# Fitting a nanobody to the surface of NlpC

A tyrosine on a helix, with a tryptophan as its neighbour, was the landmark of this site on NlpC, a lipoprotein from Gammaproteobacteria. The site also took in a loop rich in hydroxyl groups and a leucine on a strand. The binder was a nanobody of 113 residues. Every structure and binding effect described here was predicted by computer, not measured.

Target sequence: MNVPLSSSPSFTNVYKEWKGTPYKLGGTTQKGIDCSAFVQVGFADVLNMQLPRTTAEQARKGKWVDIKALKKGDLVFFKTGRRLRHVGIYMGNSEFLHASTSQGVMISNLKNPYWQRTYWQARRITP

Starting nanobody: QVQLVESGGGLVQPGRSLRLSCAASGYTISKAPLAWYRQAPGKQRELVASINYRDETDYADSVKGRFTISRDNGKNTVYLQMNSLKPEDTAVYYCNVPERNYWGQGTQVTVSS

This is the structural model for those sequences.
Amino acid sequence: MNVPLSSSPSFTNVYKEWKGTPYKLGGTTQKGIDCSAFVQVGFADVLNMQLPRTTAEQARKGKWVDIKALKKGDLVFFKTGRRLRHVGIYMGNSEFLHASTSQGVMISNLKNPYWQRTYWQARRITP
Amino acid sequence: QVQLVESGGGLVQPGRSLRLSCAASGYTISKAPLAWYRQAPGKQRELVASINYRDETDYADSVKGRFTISRDNGKNTVYLQMNSLKPEDTAVYYCNVPERNYWGQGTQVTVSS
């Protein structure tokens, strides 16, 4: 039974370790990783939890969370194309940790117009 | 330092075509989502066309079938081909890197007889 931790292990430490890791569809390593695999790494490392491999499966886990009720560790999901979905880990203060297709692993902001426009839903995963 | 420079705007008659270019420097556009926006006088800026990292495109209803977004990674340039132009297309056109919120300074397109 785990809750999100702000100390060690932490999503901040996952970010420090993985920052700048390039995006690779289907990738699972620091040589290239996709968005859902990176979320798997974060949840395995920080919460000792196994998440499904794909963004679509992750989007059906846990309970739905209103954007105004987000807490650190919630998953945030985006529709970035007709068949493209994207996922990140909410970090608080409107920030989320994710593997960006263009920038690799980074922190982005939900108030950025692109992320606002593509925002789909949030999920809270509990053991 | 990132620059996005639009060009190709101008005054044209209805029914004619223009091709807008947006040359990027200091930023590699491959695998980035890219967009064109426009802003007509007295109106809010609106999304016109987008292309995602898999080259899937999307368009505002008002331009579907007439406008085409594309990119040339070798020239680090994104394009907007605008066919069958109408007076309603008159606007300043901006290219945009949405994920980083980078904007060009815009190019004026005026469609008038």

Residues are numbered sequentially along each chain, not by an antibody scheme. At the start, the binder's P33 and P98 lay against the landmark tyrosine, Y114. CDR1 and CDR3 made hydrogen bonds to the target's S100–Q103 loop, while CDR2 covered the target's L84.

## CDR2 and the prolines beside the helix

The N52→Q mutant was predicted to bind the target worse than the starting design. N52, in CDR2, had only grazed the target's T80, G81 and L84. With glutamine the binder could not be placed reliably, so crowding by the longer side chain was only a possible explanation.

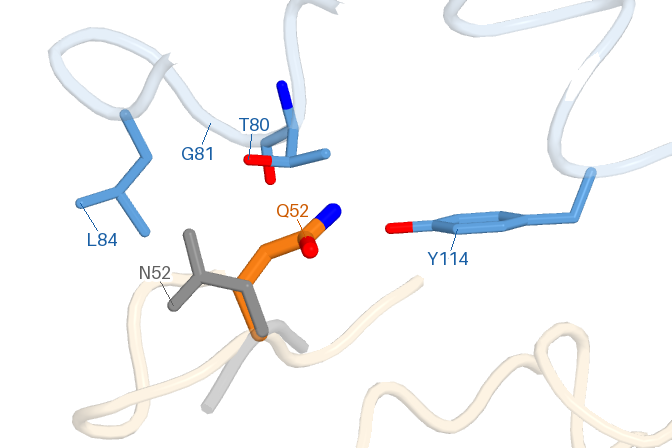
N52→Q, laid onto the earlier design's pose, with the old side chain gray, the new one orange and target residues T80, G81, L84 and Y114 blue. Each close-up shows one of several predicted models, with close polar atoms joined by dashes; some don't hold up in repeat predictions, and the text doesn't count them.

P98→I, in CDR3, appeared inconsequential for predicted binding and was not kept. Isoleucine still met the target's Y114, but the pose shifted. The binder's D58 gained a salt bridge and its Y59 a backbone hydrogen bond to target R117, and its P33 moved from target Y114 to S102. Backbone hydrogen bonds from the binder's K31 and T57 were lost, plausibly cancelling the gains.

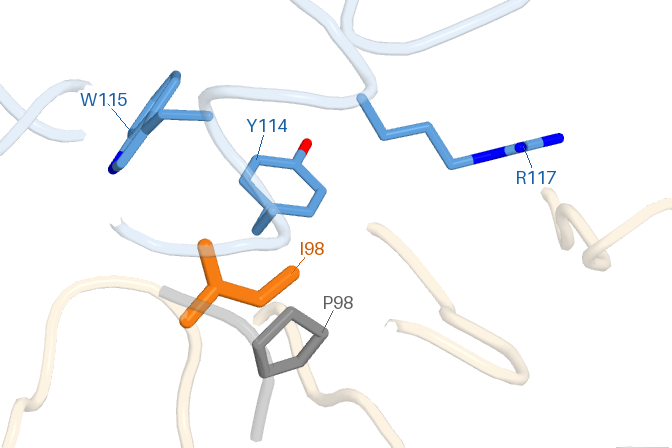
P98→I with target residues Y114, W115 and R117.

Against the target, the N52→M mutant performed worse in the predictions than the starting design. A long, nonpolar side chain replaced the small amide near the target's T80, G81 and L84, and no dependable pose emerged. As with glutamine, length may have been the problem.

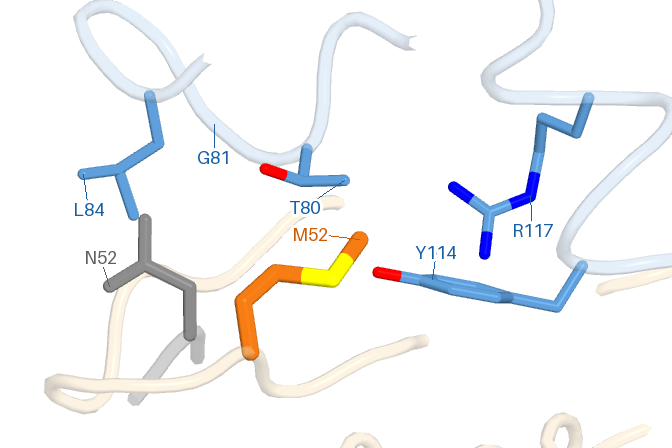
N52→M with target residues T80, G81, L84, Y114 and R117.

R54→T on the binder left predicted binding flat, and arginine stayed. Threonine touched the target's L84 as arginine had, while the binder's E56 settled against target G81 and R82. This CDR2 contact apparently needed neither a long side chain nor a positive charge.

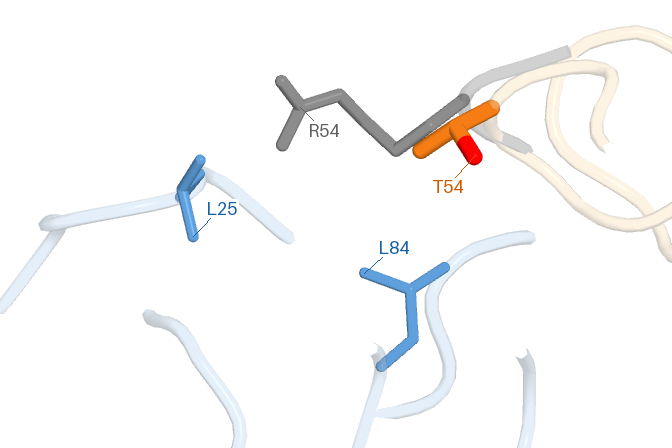
R54→T with target residues L25 and L84.

After P33→S, the binder was expected to hold the target more loosely than the starting design did. This CDR1 proline had rested on the target's Y114, and the serine mutant could not be positioned with confidence. Proline offers an aromatic ring a nonpolar surface and also stiffens the backbone, so either property may have been missed.

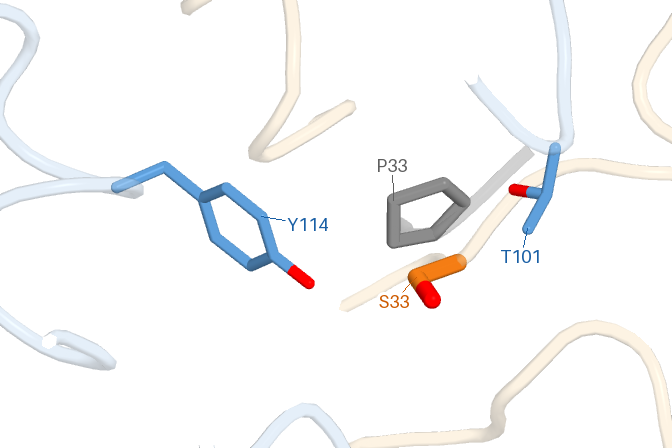
P33→S with target residues T101 and Y114.

With Y53→D in place, modelled binding was weaker than at the start. The binder's Y53 had spanned the target's Y23, L84 and T101, whereas aspartate yielded no trustworthy pose. A short, charged group was probably a poor substitute for a broad ring on this largely nonpolar patch.

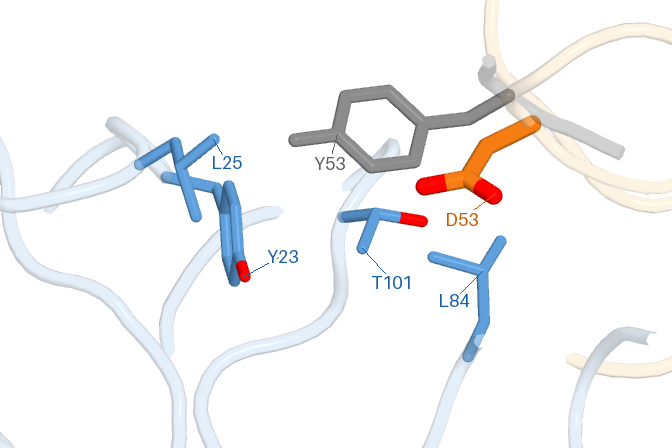
Y53→D with target residues Y23, L25, L84 and T101.

The N52→T mutant was predicted to bind the target better, and it became the best design so far. Where asparagine had skimmed the surface, threonine sat against the target's L84. Its short, branched side chain carries a methyl group, which likely suited the leucine without demanding the room that glutamine or methionine would.

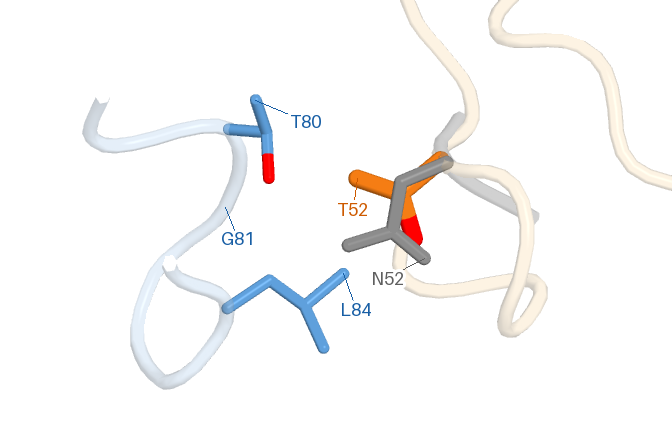
N52→T with target residues T80, G81 and L84.

## CDR2 and CDR1 around the target's T101

Y53→F and D55→N together appeared to make little difference to predicted binding, and the design carrying only T52 was retained. In that design Y53 contacted the target's L84 and T101. Phenylalanine did the same and also reached target Y23, whose backbone gained a hydrogen bond from the binder's K31. Binder position 55 had no lasting contact in either form. The result suggested that the hydroxyl of Y53 was dispensable.

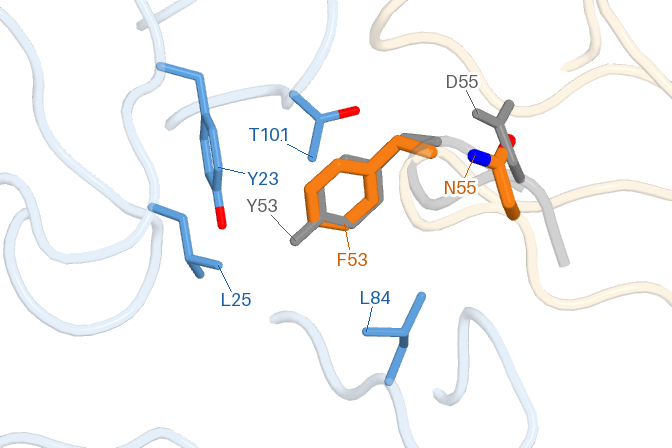
Y53→F and D55→N with target residues Y23, L25, L84 and T101.

The T28→A mutant was computed to perform on par with the best design so far and was set aside. Neither threonine nor alanine at this CDR1 position engaged the target consistently, so there was little to gain or lose.

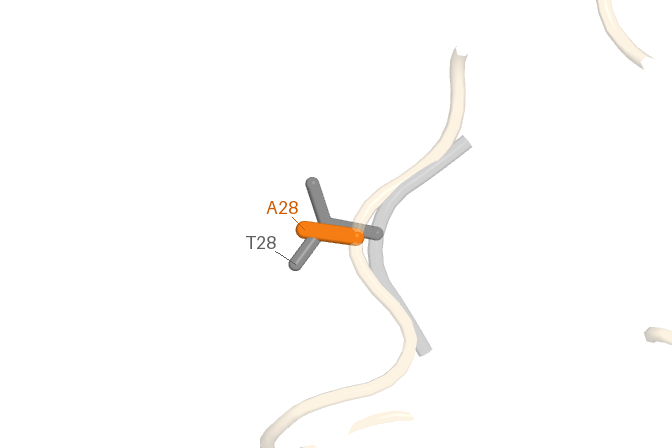
T28→A, with no target residue near enough to be drawn.

S30→K and K31→Q, made together in CDR1, raised predicted binding, and both were carried forward alongside T52. The binder's S30 had made no stable contact, and K30 only brushed the target's S102. Q31 kept the hydrogen bond from its own backbone to target T101 and added one to that residue's backbone, a role well suited to an amide side chain. This mutant alone could not divide the credit between the mutations.

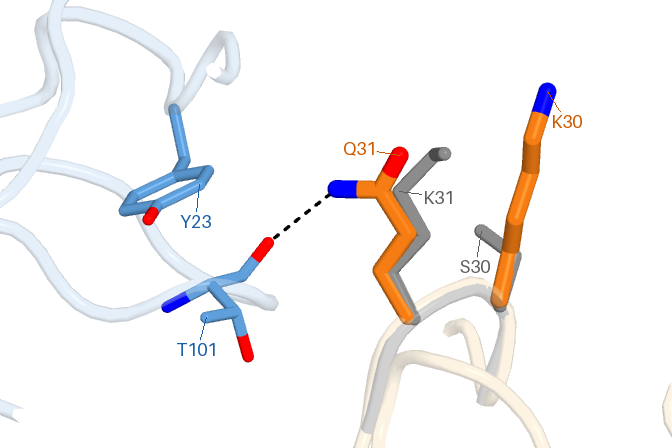
S30→K and K31→Q with target residues Y23 and T101.

## CDR3 and its neighbours along the helix

After P98→L, the binder was predicted to hold on about as tightly as the best design so far, so proline remained. Leucine preserved both the contact with target Y114 and a backbone hydrogen bond to target N112, and the binder's N101 came to touch target P113. As with isoleucine, another nonpolar side chain seemed to serve equally well.

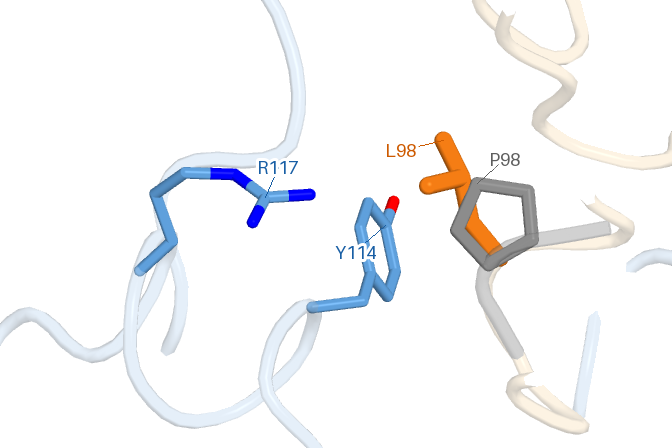
P98→L with target residues Y114 and R117.

Once R100→E was introduced in CDR3, the binder was modelled to bind more tightly, making this the best design so far. Arginine had formed a hydrogen bond to the target's Q103, while glutamate made only glancing contact with target Q103, M106 and N112. These contacts did not explain the gain, although the reversed charge may have suited a site bearing several arginines.

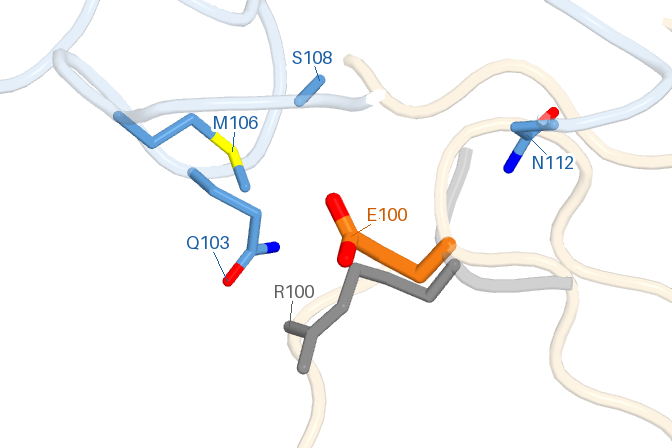
R100→E with target residues Q103, M106, S108 and N112.

The mutant combining Y53→K and E99→D was predicted to bind far worse than the best design so far. The binder's Y53 had covered target Y23, L84 and T101. Its E99 had hydrogen-bonded to target S100 and S102, bonded through its backbone to N112, and lain along Y114 and W115. No reliable pose was found for the mutant. Losing the ring, shortening the acid, or both could have been responsible.

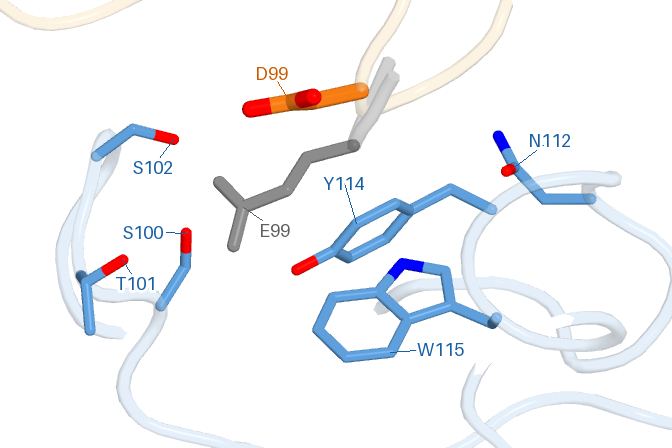
E99→D with target residues S100, T101, S102, N112, Y114 and W115.

P33→M appeared detrimental to predicted binding. Methionine still reached the target's Y114, but the binder's E99 lost its hydrogen bond to target S100. Since serine had also fared worse here, the compact, rigid shape of proline probably mattered more than nonpolar character alone.

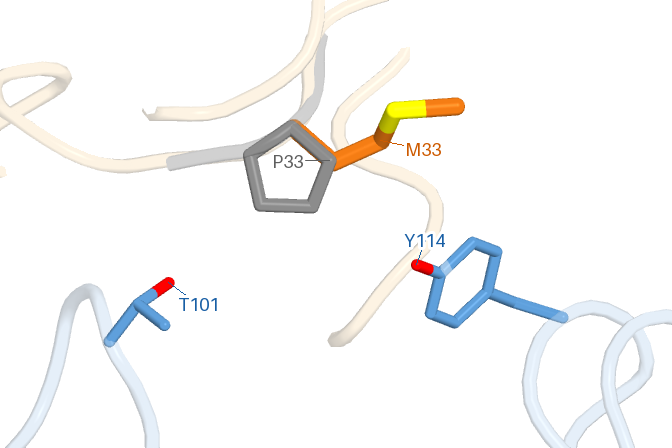
P33→M with target residues T101 and Y114.

In the predictions, the E99→M mutant performed worse than the best design so far. Methionine retained the backbone hydrogen bond to target N112 and lay against target S102, Y114 and W115, but the hydrogen bonds to S100 and S102 disappeared. A carboxylate is a good acceptor for serine hydroxyls, and nonpolar contact apparently could not replace it.

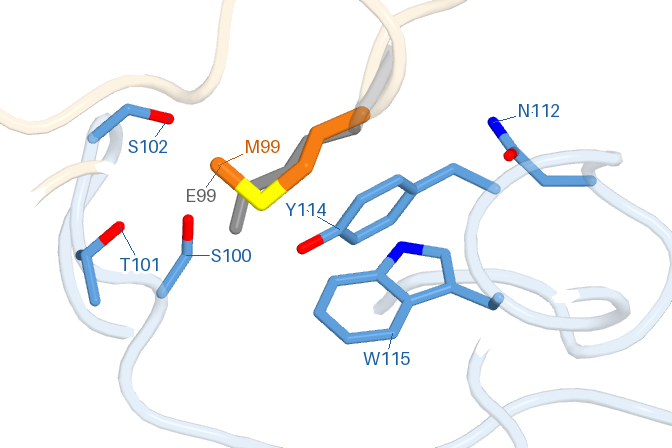
E99→M with target residues S100, T101, S102, N112, Y114 and W115.

## The target's Y23, L84 and T101 patch

Y53→L on the binder sent predicted binding far below that of the best design so far. Leucine kept contact with the target's L84 and T101 but not Y23. The binder's Q31 also lost its hydrogen bond to the T101 backbone, while its T28 gained a backbone hydrogen bond to target Q103. Given that phenylalanine had been tolerated, the patch seemed to call for a flat aromatic ring.

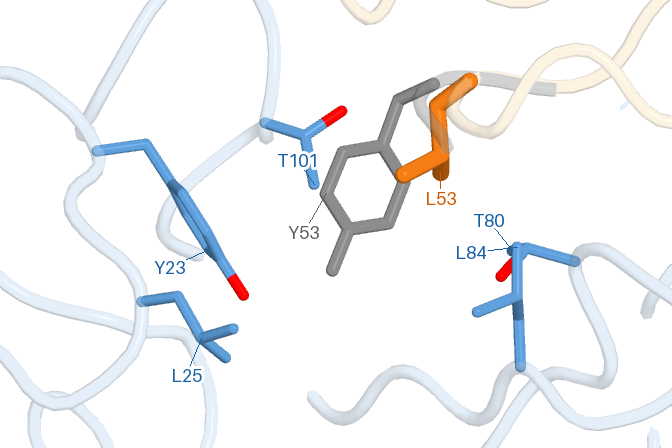
Y53→L with target residues Y23, L25, T80, L84 and T101.

After Q31→K, which restored the starting residue, the binder was expected to grip more loosely than the best design so far. Lysine kept its own backbone's hydrogen bond to target T101, but lacked glutamine's close fit against that residue and its bond to the T101 backbone. Because the binder's K30 was unchanged, this mutant isolated a contribution from Q31, which stayed.

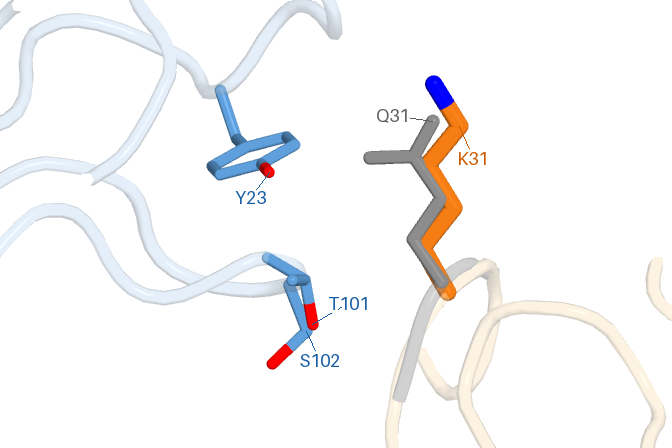
Q31→K with target residues Y23, T101 and S102.

With the reversion T52→N, modelled binding was weaker, and threonine was retained. Firm contact with the target's L84 gave way to marginal contact with T80, G81 and L84. Elsewhere, the binder's Y27 and Q31 lost hydrogen bonds to target S102 and the T101 backbone, respectively, and its Y53 parted from target Y23. Threonine may therefore have helped seat both CDR1 and CDR2.

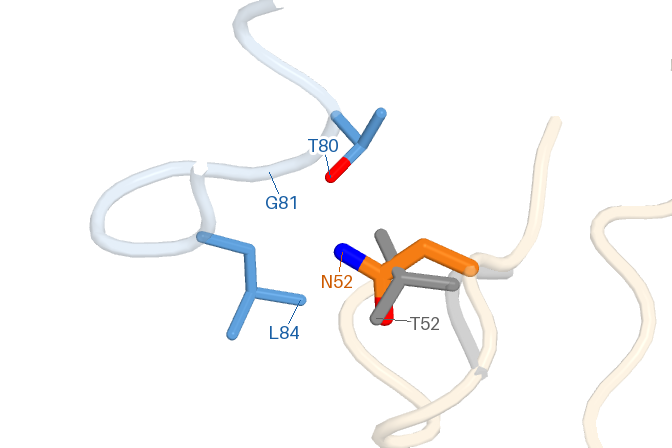
T52→N with target residues T80, G81 and L84.

## The interface as a whole

The best design overall carried S30→K, K31→Q, N52→T and R100→E. It was predicted to bind far better than the starting nanobody, with moderate confidence in the modelled interface.

Final sequence: QVQLVESGGGLVQPGRSLRLSCAASGYTIKQAPLAWYRQAPGKQRELVASITYRDETDYADSVKGRFTISRDNGKNTVYLQMNSLKPEDTAVYYCNVPEENYWGQGTQVTVSS

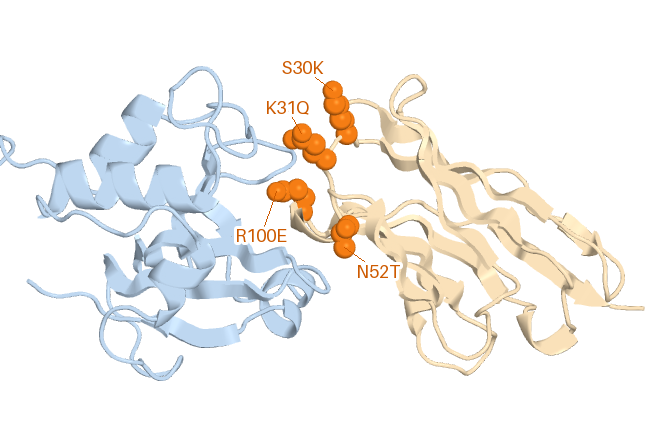
The final complex, with the target pale blue, the binder pale orange and the side chains that differ from the start shown as orange spheres.

On the target's Y23, L84 and T101 patch, the predictions favored a compact threonine at binder position 52, an aromatic ring at 53, and a glutamine at 31 able to bond to the target backbone. Toward the helix, they favored proline at 33 against target Y114 and glutamate at 99 to engage target S100 and S102. Glutamate was also preferred to arginine at 100, for reasons the contacts left unclear. Binder positions 28, 54, 55 and 98 tolerated the replacements tried, and K30 was never tested alone.

The changes to avoid, according to the predictions, were long side chains at 52, nonaromatic residues at 53, lysine at 31, replacing the proline at 33, and trading the carboxylate at 99 for nonpolar bulk.